Researcher: The target is a helicase from Dietzia, possibly just one domain of it: MSDDEQPPLEHAYAVLQYASWRAANPGRGVPAGFVTDSGFALGTWVRRMRAARRAGTLTAGRVHELDELGFTWSGDEDRRLGRNLRSAHRWSEMLGELDAYLAEHGDVIVPAKYVTPSGNRLGAWLSTQQRAWRRGALAEERRADLHRRGVRPTRDETLQAALDRSPVLAVHDPVRRHLP

The starting binder is a nanobody, numbered sequentially along its chain rather than by an antibody scheme: QVQLQESGGGLVQAGGSLRLSCAASGGTIDDYLMGWFRQAPGKEREFVAASLGGFDLTYYADSVRGRFTISRDNAKNTVYLEMNSLKPEDTAVYYCAAADPDSPYYRSEEAFQFWGQGTQVTVSS

Structure prediction before any mutation:
């Protein structure tokens, strides 16, 4: 019979603080020594919950509760969450570069060696995403993002989609059509 | 600014049941930590139950676990405390309170910035 040692109100407050911190700091783990502006030792509380789980002193109900909050039980889970968020941020950044290209050129026929004004290798990036798409390695949400912008799994399909929309554009920029 | 109004207090026989309501106005309580506290004469105010909005989580003092139930109706912007198997020692003024998730307070009733006026519950033998 191992129950949580923390009184219910103190636990409820800690959960409120954790949830609030997570909302303000998506994709990050609570730093080990973190103390909130009000002086609540949130980092210590997280360590206590993790230790209690490892020791088997946290009730199954309390574990389930924290799981529903997205509580991370290890530094490895924190690192995984961070990697996922950085990946999402990079995806959004490169979609922004693609959108800028579309606004400037009227299509998404990006030459393989094209580099954006900010130094991003947009052409190589797009080729990589299309290869992943063809191999079933590109997530459904990411396929949808590209498809909405006129990108298709291959360069030929992407070009054909652009031609179906505006044949005049294909004629006026033959250099982009010859780039690998 | 959230304002809280309790109702439903009164006199009840031991073993009986009573339902308290806490109506909120001036803001939604959807994301608040909502709490019930009580204060018997000559005693410090003590925690009874809490409900964390957004996650449907509830917490109880040991003295009331299994007898009291906190619940919400977000459509009515209202929190309830269902009290069953009442005992004379449950006699107290019951207060509804709210803690903003962005509050800088912690671990005590100081975390609760908004308070109702209280409602009397008296449990007779």
């Amino acid at each position: 019979m191992s129950d949580d040692e923390q009184p219910p109100l103190e636990h409820a407050y800690a959960v409120l603080q954790y949830a609030s911190w997570r909302a303000a700091n998506p994709g990050r783990g609570v730093p080990a020594g973190f103390v909130t502006d009000s002086g609540f030792a949130l980092g210590t509380w997280v360590r206590r919950m993790r230790a209690a789980r490892r020791a088997g002193t946290l009730t199954a109900g309390r574990v389930h509760e924290l799981d529903e909050l997205g509580f991370t039980w290890s530094g490895d889970e924190d690192r995984r969450l961070g990697r996922n968020l950085r990946s999402a941020h990079r995806w959004s950044e490169m979609l922004g570069e693609l959108d800028a290209y579309l606004a400037e050129h009227g299509d998404v026929i990006v030459p393989a060696k094209y580099v954006t004004p900010s130094g991003n290798r947009l052409g190589a990036w797009l080729s990589t995403q299309q290869r992943a798409w063809r191999r079933g390695a590109l997530a459904e949400e990411r396929r949808a993002d590209l498809h909405r912008r006129g990108v298709r799994p291959t360069r030929d399909e992407t070009l054909q989609a652009a031609l179906d929309r505006s044949p005049v554009l294909a004629v006026h920029d033959p250099v982009r059509r010859h780039l690998p | 600014q959230v304002q809280l109004q309790e109702s439903g207090g009164g006199l009840v026989q031991a073993g009986g049941s009573l339902r308290l309501s806490c109506a909120a106005s001036g803001g939604t309580i959807d994301d608040y930590l909502m709490g019930w506290f009580r204060q018997a004469p000559g005693k410090e105010r003590e925690f009874v139950a809490a409900s964390l909005g957004g996650f449907d989580l509830t917490y109880y003092a040991d003295s009331v676990r299994g007898r009291f139930t906190i619940s919400r109706d977000n459509a009515k912007n209202t929190v309830y405390l269902e009290m069953n198997s009442l005992k004379p020692e449950d006699t107290a003024v019951y207060y509804c309170a709210a803690a903003d998730p962005d509050s800088p307070y912690y671990r005590s009733e100081e975390a609760f910035q908004f308070w109702g006026q209280g409602t009397q519950v008296t449990v007779s033998s």

How does it sit?

Modeller: Structures and binding effects here are all computed, and none has been tested experimentally. The nanobody lies along a target helix that includes Leu9, Ala12, Tyr13 and Leu16. Its framework residues Phe37 and Phe47 cover Leu9, CDR2 extends to the target's helical Glu65 and Leu69, and CDR3 reaches the target loop from Ser38 to Phe40.

Researcher: The first mutant is F55L+A99L. In CDR2, Phe55 rests on the target's Ala19 and Leu69, while Ala99 in CDR3 only grazes its Leu16. What happens?

Modeller: Predicted affinity is higher, and this becomes the running best. Leu55 keeps Ala19, and Leu99 reaches the target's Tyr13 as other CDR3 contacts rearrange. Covering that ring with a larger hydrophobic side chain may help, though either mutation could be responsible.

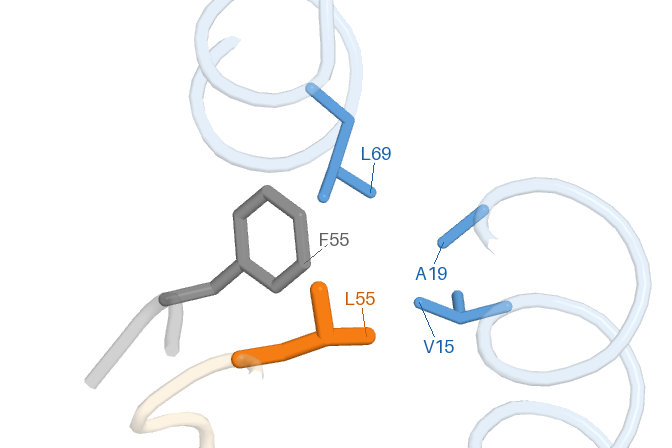
F55L near the target's Val15, Ala19 and Leu69, with the old side chain gray, the new one orange and target residues blue. Only one of the repeated predictions is pictured each time, with dashes for its possible hydrogen bonds; only those that persist from model to model count as bonds in the text.

Researcher: Next is G54V+S108V. Gly54 in CDR2 has no steady contact, and Ser108 in CDR3 just brushes the target's Leu9.

Modeller: The pair comes out ahead in the prediction and is carried forward. Val54 takes over the target's Ala19 from Leu55, and Val108 nestles against its Leu9, Glu10 and Tyr13. The added nonpolar packing probably outweighs a lost salt bridge between the binder's Arg107 and Glu10.

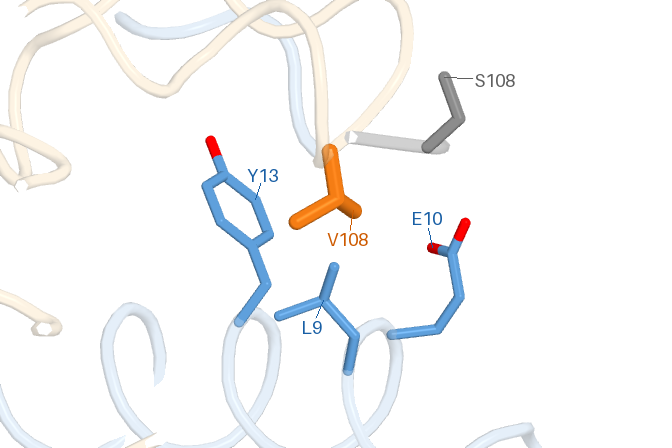
S108V with the target's Leu9, Glu10 and Tyr13.

Researcher: What about L33E+P104Q? Leu33 in CDR1 touches the target's Ala12, and Pro104 in CDR3 skims its Ser38.

Modeller: That is predicted to be severely damaging. No reliable bound arrangement emerges, so contacts cannot explain it. A charge beside a hydrophobic surface could be costly, as could losing proline's rigidity.

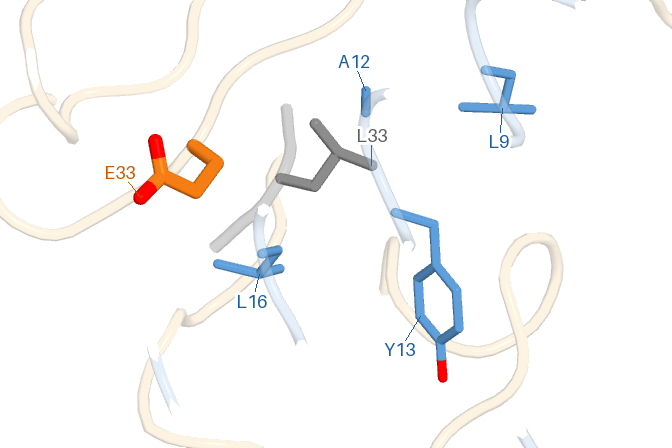
L33E with the target's Leu9, Ala12, Tyr13 and Leu16.

Researcher: In L55F+Y105H, the outgoing Leu55 contacts the target's Glu68 and Leu69. Tyr105 in CDR3 lies against its Tyr13, Ser38 and Phe40, hydrogen bonding to Glu10 and, backbone to backbone, to Ser38.

Modeller: Predicted binding is weaker. Phe55 returns to Ala19 and Leu69, but His105 hardly reaches Tyr13 or Ser38. The smaller ring likely cannot bridge the target's helix and loop.

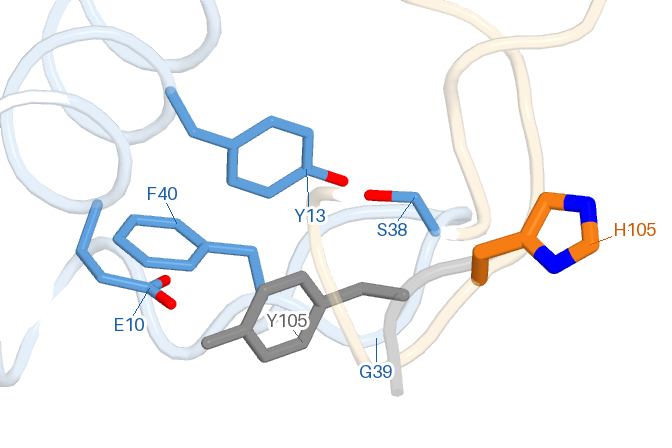
Y105H with the target's Glu10, Tyr13, Ser38, Gly39 and Phe40.

Researcher: And L52I+S103V? Leu52 in CDR2 covers the target's Val15 and Leu16, while Ser103 in CDR3 grazes its Tyr13 and Ser38.

Modeller: It is predicted to be tolerated, with little change, so the running best stays. Ile52 adds the target's Ala12, Val103 remains peripheral, and Leu55 replaces Val54 on Ala19. This hydrophobic patch seems to accept either leucine or isoleucine.

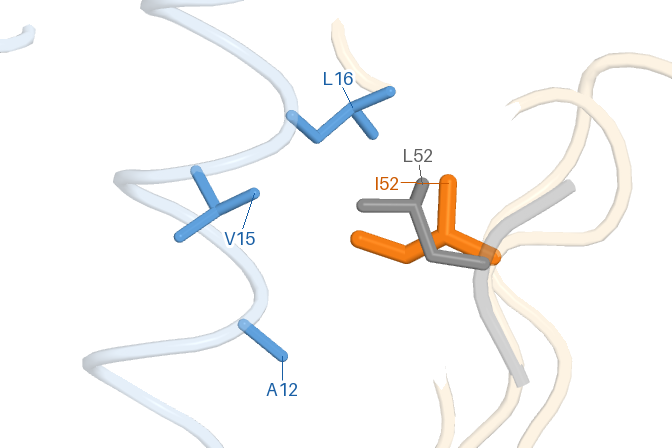
L52I with the target's Ala12, Val15 and Leu16.

Researcher: L33V+L57N replaces the leucine on the target's Ala12 and a CDR2 leucine lying across its Glu65 and Leu69.

Modeller: This mutant underperforms in silico. Val33 only brushes the target's Leu16, and Asn57 hydrogen bonds to Glu65 but leaves Leu69. One polar bond probably fails to repay the lost packing.

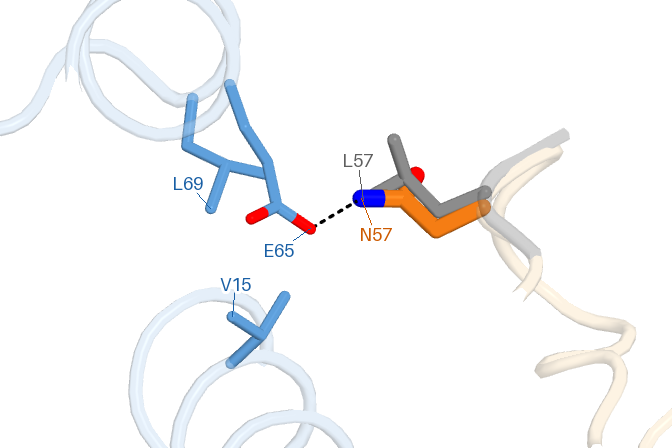
L57N with the target's Val15, Glu65 and Leu69.

Researcher: How does L52I+P101R fare? Leu52 is on the target's Val15 and Leu16. Pro101 in CDR3 also touches Leu16, and its backbone hydrogen bonds to the target's Gln17.

Modeller: It is predicted to be advantageous and becomes the running best. Ile52 again adds Ala12, which Leu33 releases, and Leu55 takes Ala19 from Val54. Arg101 keeps the proline's contacts. The earlier neutral result with L52I points tentatively to the arginine, but the contacts do not show why it would help.

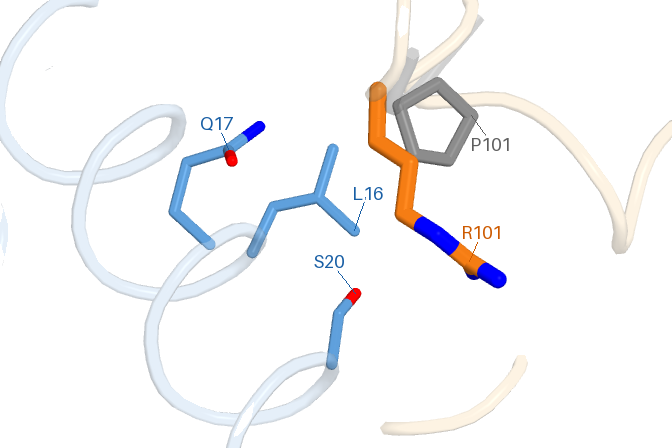
P101R with the target's Leu16, Gln17 and Ser20.

Researcher: Now Y59T+D102L. Tyr59 in CDR2 sits against the target's His11, Ala12 and Glu65, hydrogen bonding to the last. Asp102 in CDR3 is at the edge of its Ser38.

Modeller: Predicted affinity is much lower. Thr59 merely skims the target's Pro8 and Ala12, and Leu102 gains nothing. Threonine has a hydroxyl, but apparently lacks the reach to deliver it to Glu65.

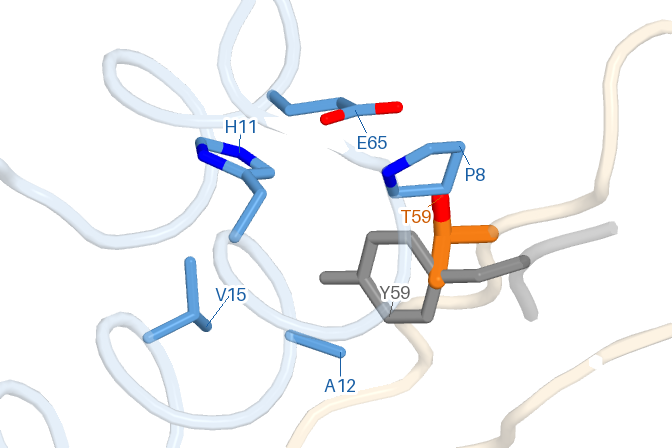
Y59T with the target's Pro8, His11, Ala12, Val15 and Glu65.

Researcher: L99I+V108R changes two residues touching the target's Tyr13, with Val108 also on its Leu9 and Glu10.

Modeller: It comes out behind in the prediction. Ile99 retains Tyr13, while Arg108 forms a salt bridge with Glu10 but leaves Leu9 and Tyr13. An exposed charge pair may be worth less than that hydrophobic cover. The binder's Tyr105 also loses its backbone bond to the target loop.

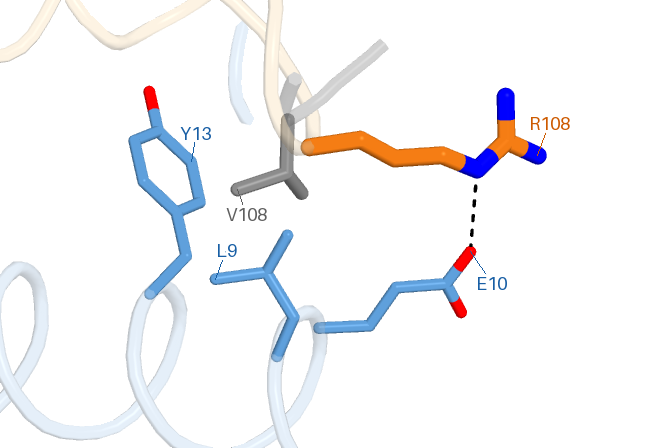
V108R with the target's Leu9, Glu10 and Tyr13.

Researcher: What of L99S+R101Y? Leu99 leans on the target's Tyr13, and Arg101 holds its Leu16 and Gln17.

Modeller: The combination is predicted to be damaging. Tyr101 preserves both contacts and adds Tyr13, but Ser99 scarcely touches that ring, and the binder's Tyr105 slips off the target's Phe40. Serine is plausibly too small and polar here.

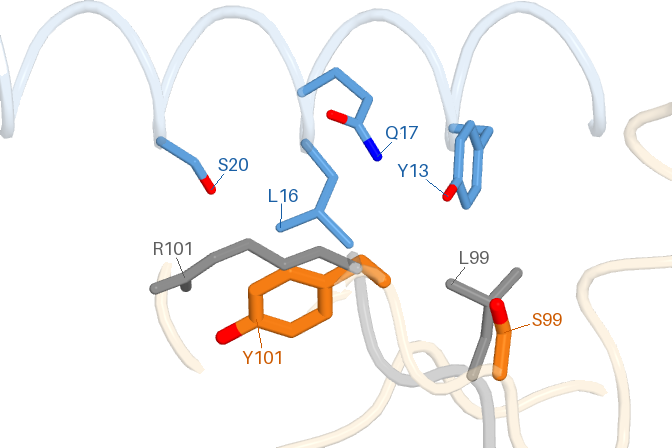
R101Y and L99S with the target's Tyr13, Leu16, Gln17 and Ser20.

Researcher: Take L99F+Y105E. Both original residues meet the target's Tyr13, and Tyr105 also spans its loop from Ser38 to Phe40.

Modeller: Predicted binding is far weaker. Phe99 reaches Tyr13 and the target's Leu16, yet Glu105 makes only glancing contact with Tyr13 and Ser38. As with histidine, losing the broad tyrosine ring is a likely cause.

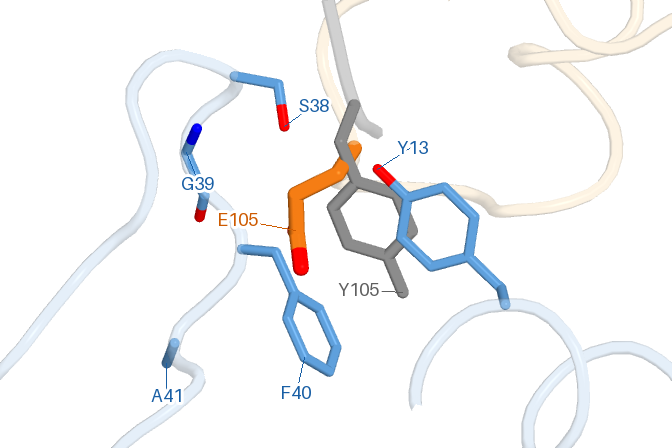
Y105E with the target's Tyr13, Ser38, Gly39, Phe40 and Ala41.

Researcher: Then Y59W+L99I, which replaces the tyrosine on the target's His11, Ala12 and Glu65, and the leucine on its Tyr13.

Modeller: It underperforms badly in silico. Trp59 keeps those contacts, including a hydrogen bond to Glu65, and adds the target's Val15. Ile99 stays on Tyr13. The contacts explain little, although the binder's Tyr105 stops packing against the target's Ser38, so the bulkier ring might shift the fit.

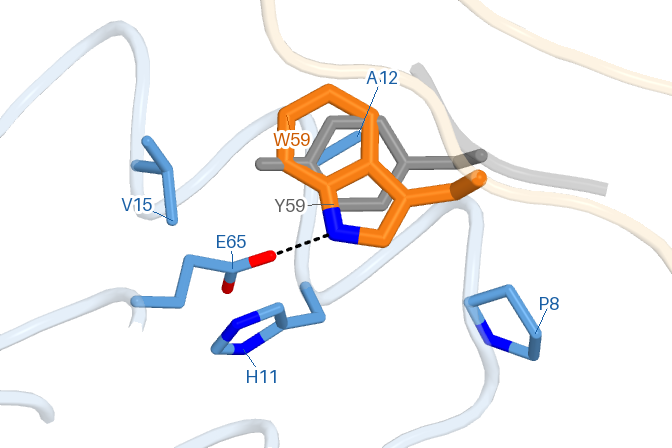
Y59W with the target's Pro8, His11, Ala12, Val15 and Glu65.

Researcher: For L99V+E109W, Leu99 starts on the target's Tyr13, and Glu109 in CDR3 grazes its Leu9.

Modeller: Here predicted affinity is lower. Val99 still touches Tyr13, Trp109 finds no steady partner, and Tyr105 again loses packing with the target's Ser38. Valine may fit less well than leucine, and the tryptophan seems to add only unused bulk.

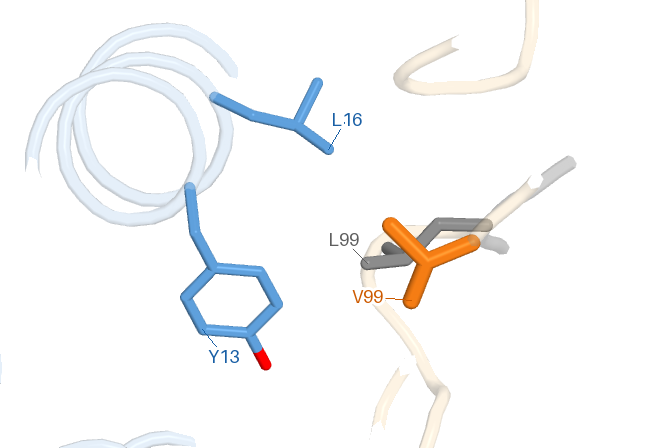
L99V with the target's Tyr13 and Leu16.

Researcher: And Y59G+P104T? Tyr59 links the target's His11 and Ala12 to its Glu65, whereas Pro104 hardly meets its Ser38.

Modeller: This falls far behind in the prediction, with no trustworthy binding geometry. Glycine removes the whole tyrosine side chain. However, both mutants that lack a clear pose replace Pro104, so CDR3 shape may matter too.

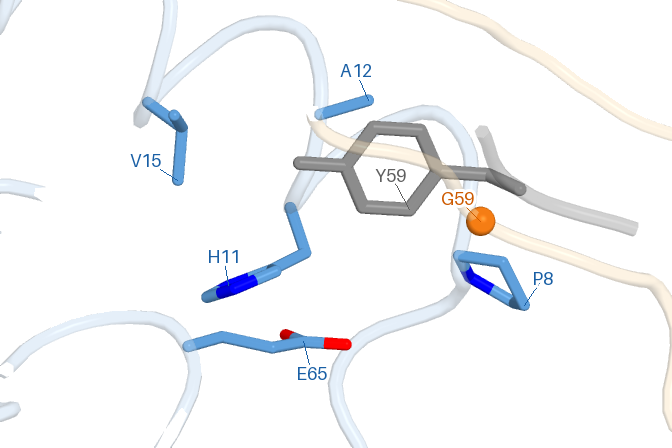
Y59G with the target's Pro8, His11, Ala12, Val15 and Glu65.

Researcher: L99Y+R101L replaces the leucine against the target's Tyr13 and the arginine at its Leu16 and Gln17.

Modeller: That is predicted to be strongly damaging. Tyr99 touches Tyr13 and Leu16, and Leu101 keeps Leu16 without the backbone bond to Gln17. The binder's Tyr105 lets go of the target's Ser38, and Ile52 of its Val15. A ring at position 99 may crowd its neighbours, since Phe99 also comes with that Val15 loss.

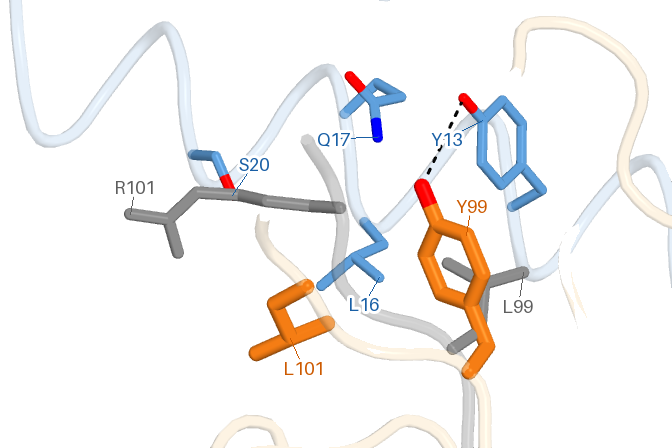
R101L and L99Y with the target's Tyr13, Leu16, Gln17 and Ser20.

Researcher: What about A50F+V108L? Ala50 in CDR2 barely reaches the target's Leu9, and Val108 sits on its Leu9, Glu10 and Tyr13.

Modeller: Binding is predicted to be much weaker. Leu108 keeps valine's partners and Phe50 meets the target's Pro8 and Leu9, but the binder's Phe37 and Phe47 both lose Leu9. The added bulk probably pushes the framework away.

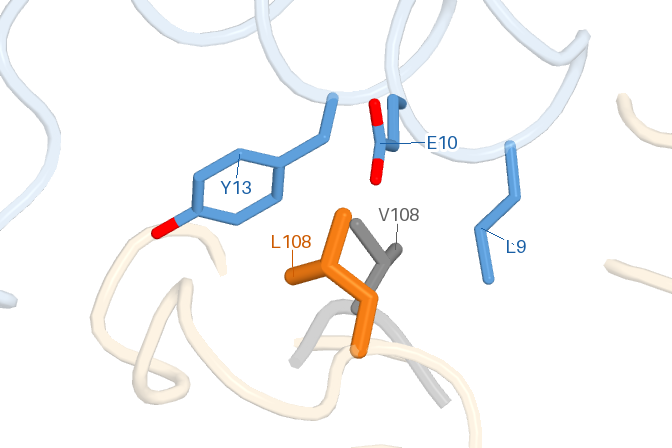
V108L with the target's Leu9, Glu10 and Tyr13.

Researcher: Which design is best overall?

Modeller: The one carrying L52I+G54V+F55L+A99L+P101R+S108V. It far outperforms the start in silico, and its interface is confidently predicted.

Its sequence is: QVQLQESGGGLVQAGGSLRLSCAASGGTIDDYLMGWFRQAPGKEREFVAASIGVLDLTYYADSVRGRFTISRDNAKNTVYLEMNSLKPEDTAVYYCAALDRDSPYYRVEEAFQFWGQGTQVTVSS

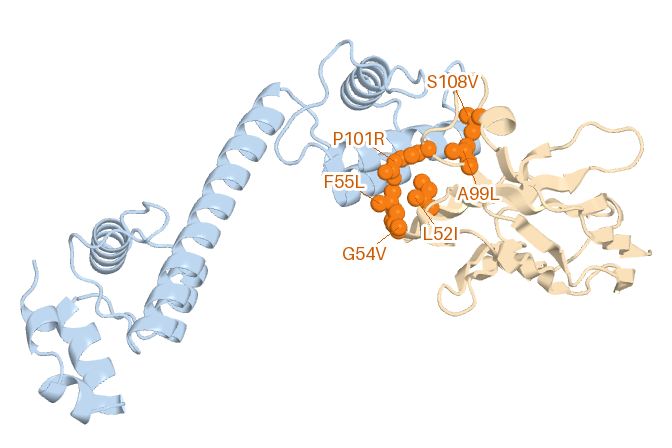
The final complex, with the target pale blue, the binder pale orange and side chains differing from the start as orange spheres.

Researcher: So what does this target want from a binder?

Modeller: The predictions favor closely fitted hydrophobic cover along its Leu9 helix, though paired mutations leave individual contributions uncertain. The binder's Phe37, Phe47, Val108 and Phe112 surround Leu9, Leu99 meets Tyr13, and Ile52 covers Ala12, Val15 and Leu16. Leucines at binder positions 55 and 57 extend the packing to the target's Ala19, Leu69 and Glu65.

They also favor two binder tyrosines: Tyr59, bonded to the target's Glu65, and Tyr105, bridging its Tyr13 and the Ser38 loop. Arginine appears to suit binder position 101, beside the target's Leu16 and Gln17, and Leu33 and Pro104 are safest left alone. The predictions argue against trading nonpolar packing for a single hydrogen bond or salt bridge, and against larger rings at binder positions 50, 59 or 99, even when they add contacts.